Side-chain swaps in a minibinder against dethiobiotin synthase

The binder covered a largely hydrophobic surface of dethiobiotin synthase from Enterobacterales, formed by a helix and nearby strands and bordered by loops bearing charged residues. All structures and outcomes described here came from computational prediction, and none was tested in the laboratory.

Target sequence: MLTRVFVTGTDTAVGKTVVSRALLQALSQNGRTAVGYKPVATESKETPDGLRNQDALILQASSSIEVDYQEVNPYPLAGDVIHACSDTLINYNKMTEGLQLLSTKADTVVVEGCGGWKVMMNDQRFYSDWVIQEQLPVIWWSELN

Starting binder, 67 residues: QHHSAVVAKLDDDGAILYIMPVGPEAEKVEKRLKKIAEENPDLELIVHEFPIKGKPMALLLLIPKKQ

In the starting model, the binder's third and fourth strands lay against the target helix from Val18 to Asn30, while its first two strands reached target Leu2, Pro137, Ile139 and Trp141. Salt bridges formed with target Arg32, Asp107 and Glu143. Each mutant was made from, and compared with, the best binder so far, called the template.

The swap I46V, in the third strand, gave a predicted loss. Valine rested on target Ala26 and Asn30 just as isoleucine had, so the smaller side chain may simply have filled this site less well.

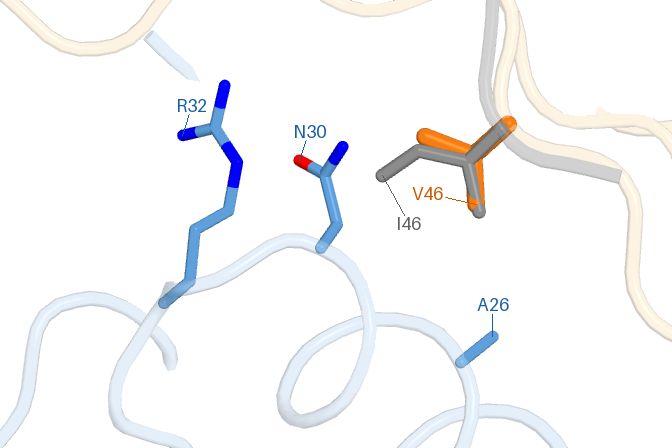
The I46V swap, with the old side chain in gray, the new one in orange and target Ala26, Asn30 and Arg32 in blue. In every panel, a dashed line is a polar contact in that particular model; only those that persist from model to model count as bonds in the text.

L59K, in the fourth strand, left the prediction about the same and was not kept. Leucine had lain against target Ala22, Leu23 and Ala26, whereas lysine found no stable partner. Binder Leu60 took up contact with target Leu23 and Ala26, which may have compensated.

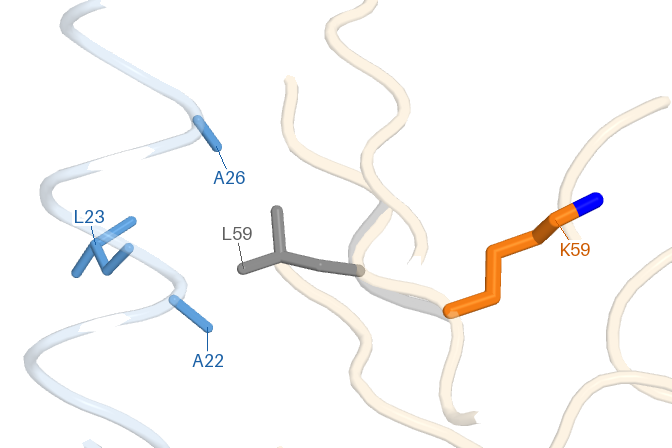
L59K beside target Ala22, Leu23 and Ala26.

The fourth-strand double mutant L59S and I63W was disfavored by the calculation. Serine only grazed target Ala22, giving up most of the leucine's packing, while tryptophan left target Arg32 for Leu2, Val5, Leu23 and Leu27. Binder Leu17 also lost target Ile139. The new hydrophobic contacts were not enough, but neither swap could be blamed alone.

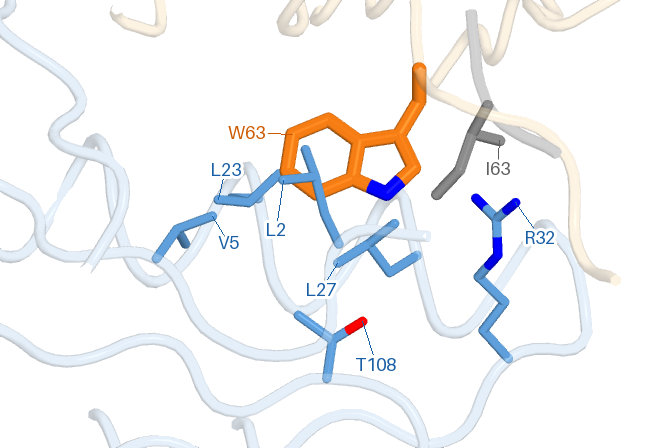
I63W among target Leu2, Val5, Leu23, Leu27 and Arg32.

E44Y, in the third strand, made no appreciable difference, and the template stayed. A salt bridge to target Arg32 gave way to a hydrogen bond with the backbone of target Asn30, suggesting that one polar contact could stand in for another here.

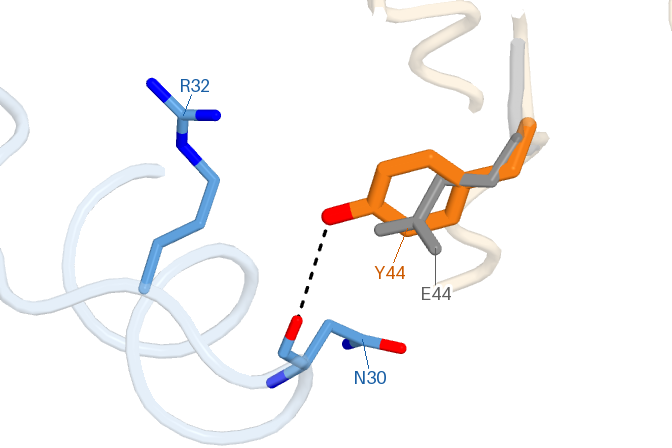
E44Y with target Asn30 and Arg32.

Pairing K53Y with L61N brought a large predicted loss. Binder Lys53, in a loop, had formed a salt bridge with target Glu143, and binder Leu61, in the fourth strand, had brushed target Leu23 and Leu27. The mutant could not be placed reliably on the target. Either the missing charge or a polar amide near the two leucines might have been responsible.

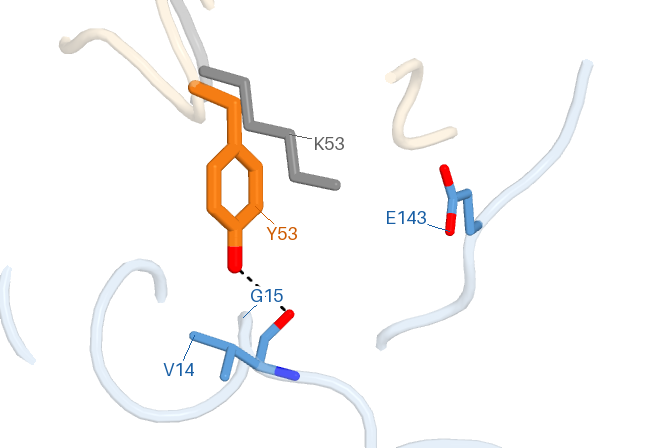
K53Y near target Val14, Gly15 and Glu143.

Pairing A15N with P64K brought a predicted gain, and both swaps entered the template. In the second strand, asparagine lightly touched target Met1 and Leu2, where alanine had grazed only Leu2. In the fourth, lysine kept the backbone hydrogen bond to target Arg32 but not the proline's packing against Met1. These contacts did not explain the gain or show which swap produced it.

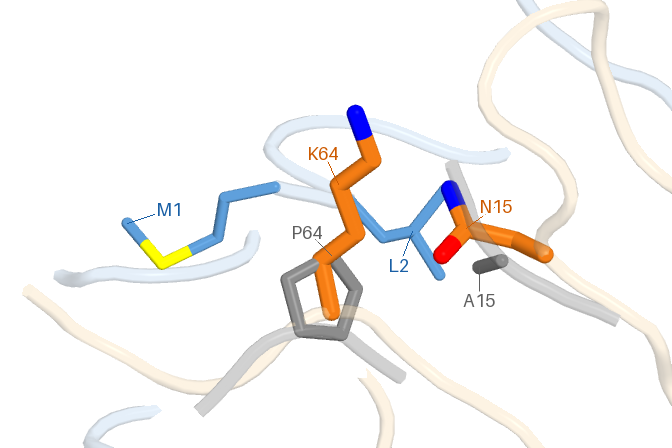
P64K and A15N with target Met1 and Leu2.

The calculation strongly disfavored I46Q. Glutamine still met target Asn30, but replaced packing against target Ala26 with a hydrogen bond to its backbone, and binder Glu44 lost its salt bridge to target Arg32. Taken with the valine mutant, this suggested that the site needed both the bulk and the nonpolar character of isoleucine.

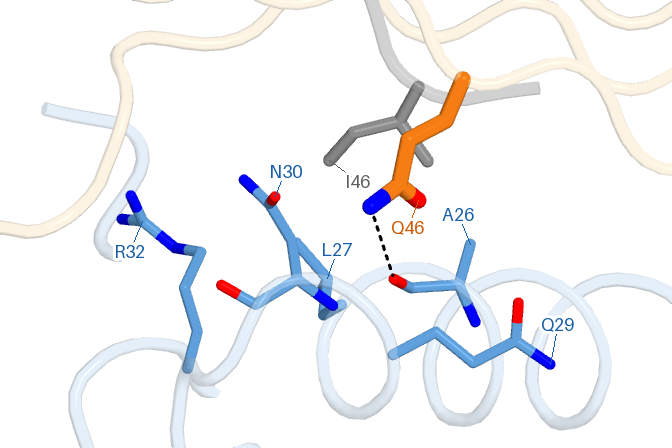
I46Q beside target Ala26, Leu27, Gln29, Asn30 and Arg32.

A large predicted loss followed from L10I together with I63L. In the first strand, binder Leu10 had packed against target Leu2 and Ile139, but isoleucine only skimmed target residues Pro137 to Ile139. Binder Leu63 kept neither of the isoleucine's contacts, with target Leu2 and Arg32. The binder shifted, and its Leu59 left target Ala22 and Leu23. Both swaps preserved size and hydrophobicity, so altered branching at one or both sites was the likely cause.

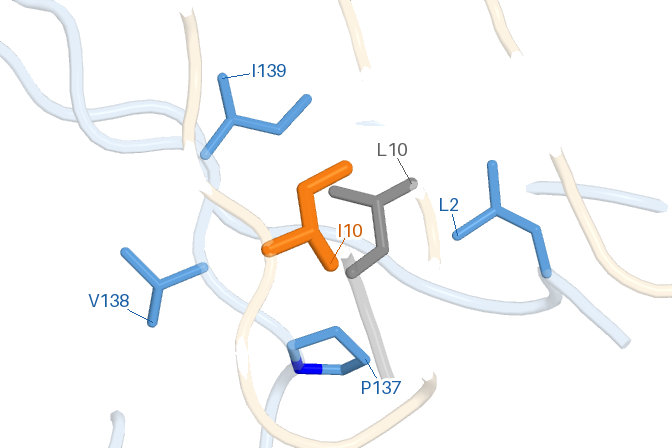
L10I with target Leu2, Pro137, Val138 and Ile139.

E44D was about neutral and was not carried forward. The shorter aspartate still formed the salt bridge with target Arg32. As with tyrosine, the position appeared tolerant when a polar contact remained.

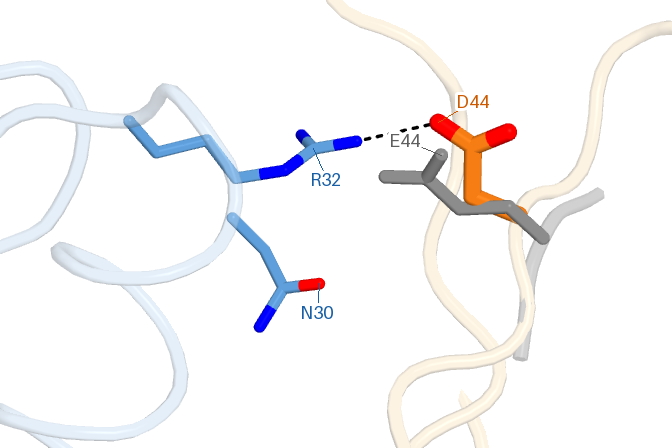
E44D next to target Asn30 and Arg32.

V7N, in the first strand, was favored by the calculation and joined the template. Valine had packed against target Ile139, while asparagine made no persistent contact with the target in this model. The contacts therefore left the gain unexplained.

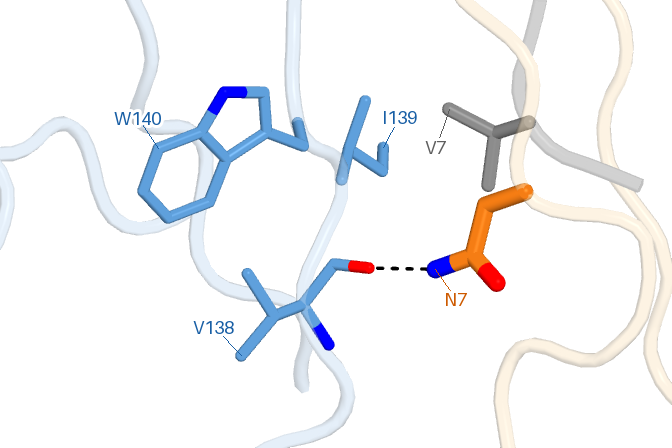
V7N alongside target Val138, Ile139 and Trp140.

The second-strand swaps N15G and L17I together produced a predicted loss. Binder Asn15 packed against target Leu2 in the current template, and glycine, having no side chain, lost that contact. Isoleucine met target Ile139 as leucine had. This mutant alone could not apportion the cost.

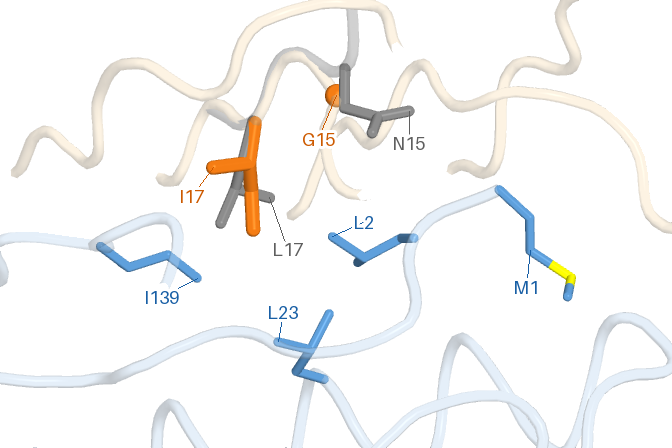
L17I and N15G with target Met1, Leu2, Leu23 and Ile139.

On its own, N15G was strongly disfavored. The contact with target Leu2 again disappeared, as did the template's packing of binder Lys64 against target Met1. Glycine may have loosened the strand and its hold on the target's N-terminus, although it was unclear why the single swap cost more than the pair.

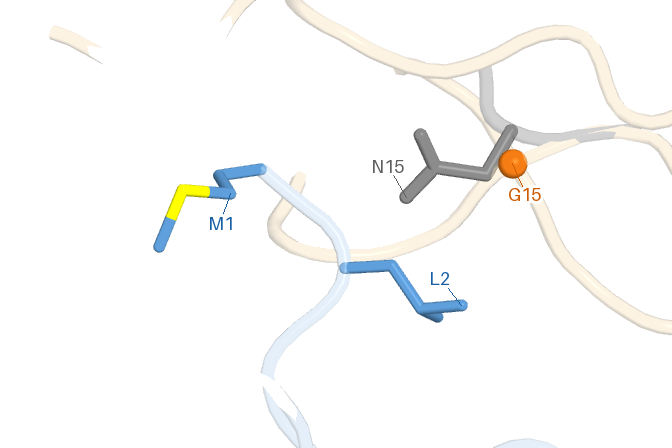
N15G beside target Met1 and Leu2.

For L59M, the predicted loss was large. Methionine kept none of the leucine's contacts with target Ala22, Leu23 and Ala26. Lysine had shed the same contacts without penalty, so their absence could not be the whole reason. One possible difference was that binder Leu60 did not take over any of the packing here.

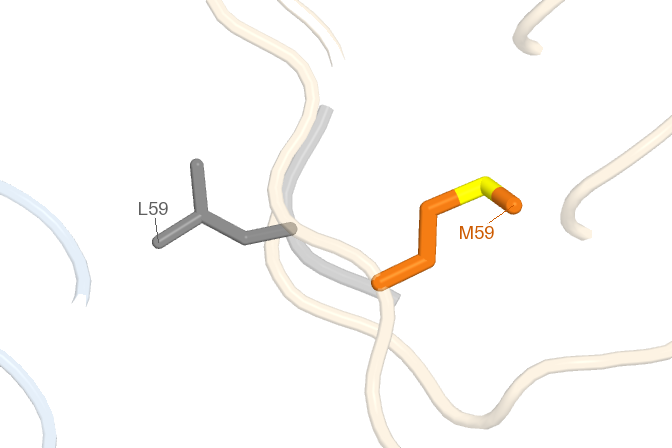
L59M, with the old binder laid onto the new pose.

H3W, in the binder's N-terminal loop, was disfavored by the calculation. Histidine had made only glancing contact with target Leu144, whereas tryptophan lay against target Trp141 and Glu143. Binder Lys64 lost target Met1, but the contacts gave no clear reason why the added packing failed to help.

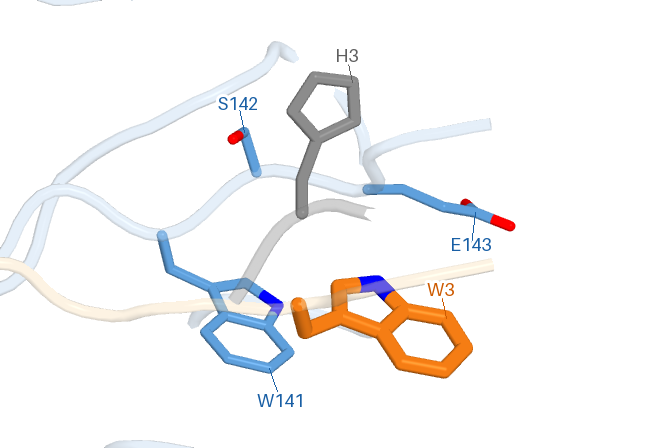
H3W with target Trp141, Ser142 and Glu143, the old binder laid onto the new pose.

Made alone, L17I resulted in a predicted loss. Both isomers packed against target Ile139, so any cost probably lay in finer details of fit, with isoleucine branching closer to the backbone.

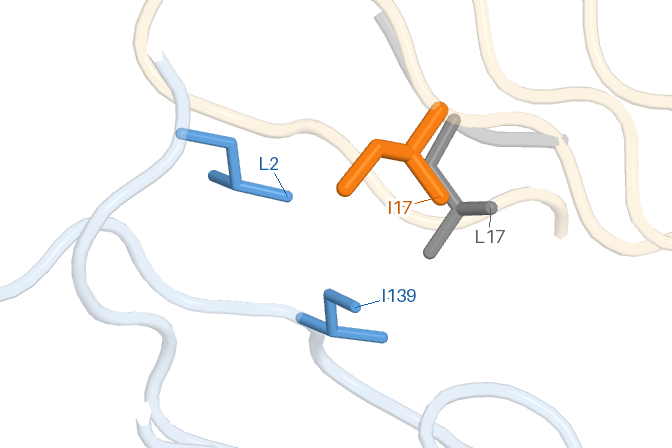
L17I near target Leu2 and Ile139.

F50Y, in the third strand, incurred a large predicted loss. The ring stayed against target Val18 and Ala22. Neither side chain can form a hydrogen bond, so the added hydroxyl may have been shielded from water without gaining a partner.

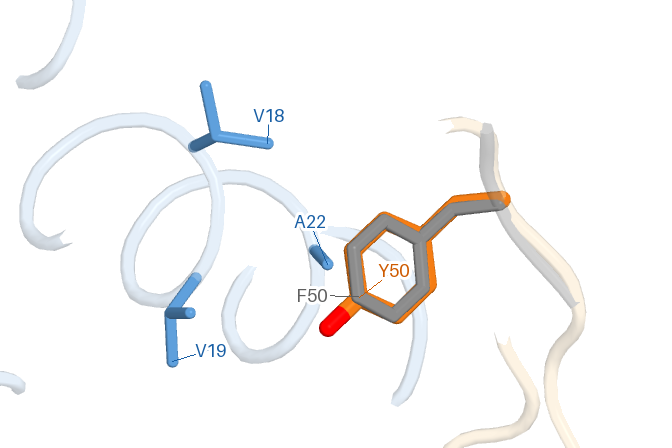
F50Y against target Val18, Val19 and Ala22.

D11E, in the first strand, yielded a predicted gain and was kept. Neither aspartate nor the longer glutamate made lasting contact with the target, and the charge was unchanged, so the interface offered no direct explanation.

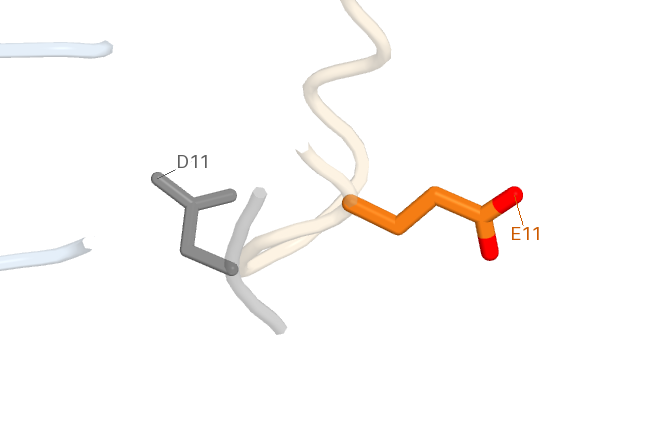
D11E, with the old binder laid onto the new pose.

This mutant, carrying V7N, D11E, A15N and P64K, was the best design overall. It showed a large predicted gain over the starting binder, and its interface was modelled with confidence. Binder Asn7 now packed against target Trp141 and hydrogen-bonded to the backbone of target Ser142, contacts it had lacked when first introduced.

Final binder: QHHSAVNAKLEDDGNILYIMPVGPEAEKVEKRLKKIAEENPDLELIVHEFPIKGKPMALLLLIKKKQ

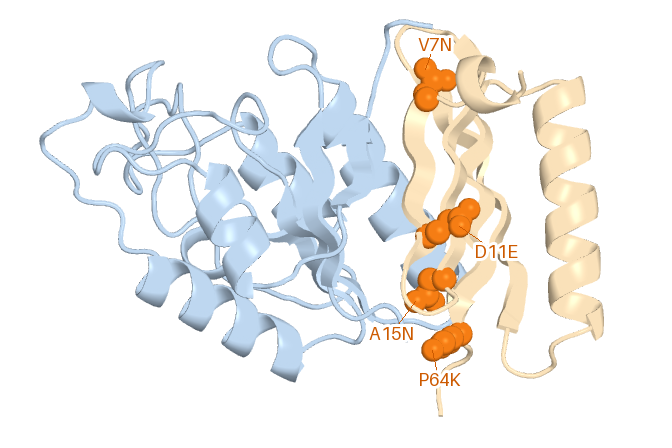
The final complex, with the target in pale blue, the binder in pale orange and the side chains that differ from the start as orange spheres.

Overall, the predictions favored a binder with closely fitted nonpolar side chains: Ile46 and Phe50 on the target helix, Leu17 on target Ile139, and Leu10 and Ile63, which were changed only in double mutants. Binder His48, Ile52 and Leu59 also covered the helix, and Ile19 and Met57 met target Trp141, though of these only Leu59 was varied, with mixed results. Around this core, the calculation preferred asparagine at binder position 7, glutamate at 11, and Asn15 against target Leu2 in combination with Lys64, while position 44 accepted either acid or tyrosine. It argued against shrinking position 46, adding polar groups at 46 or 50, and placing glycine at 15, methionine at 59 or tryptophan at 3, as well as against combining K53Y with L61N. Even exchanges between leucine and isoleucine were disfavored in every mutant that carried them, suggesting that this surface selected for side-chain shape as well as hydrophobicity.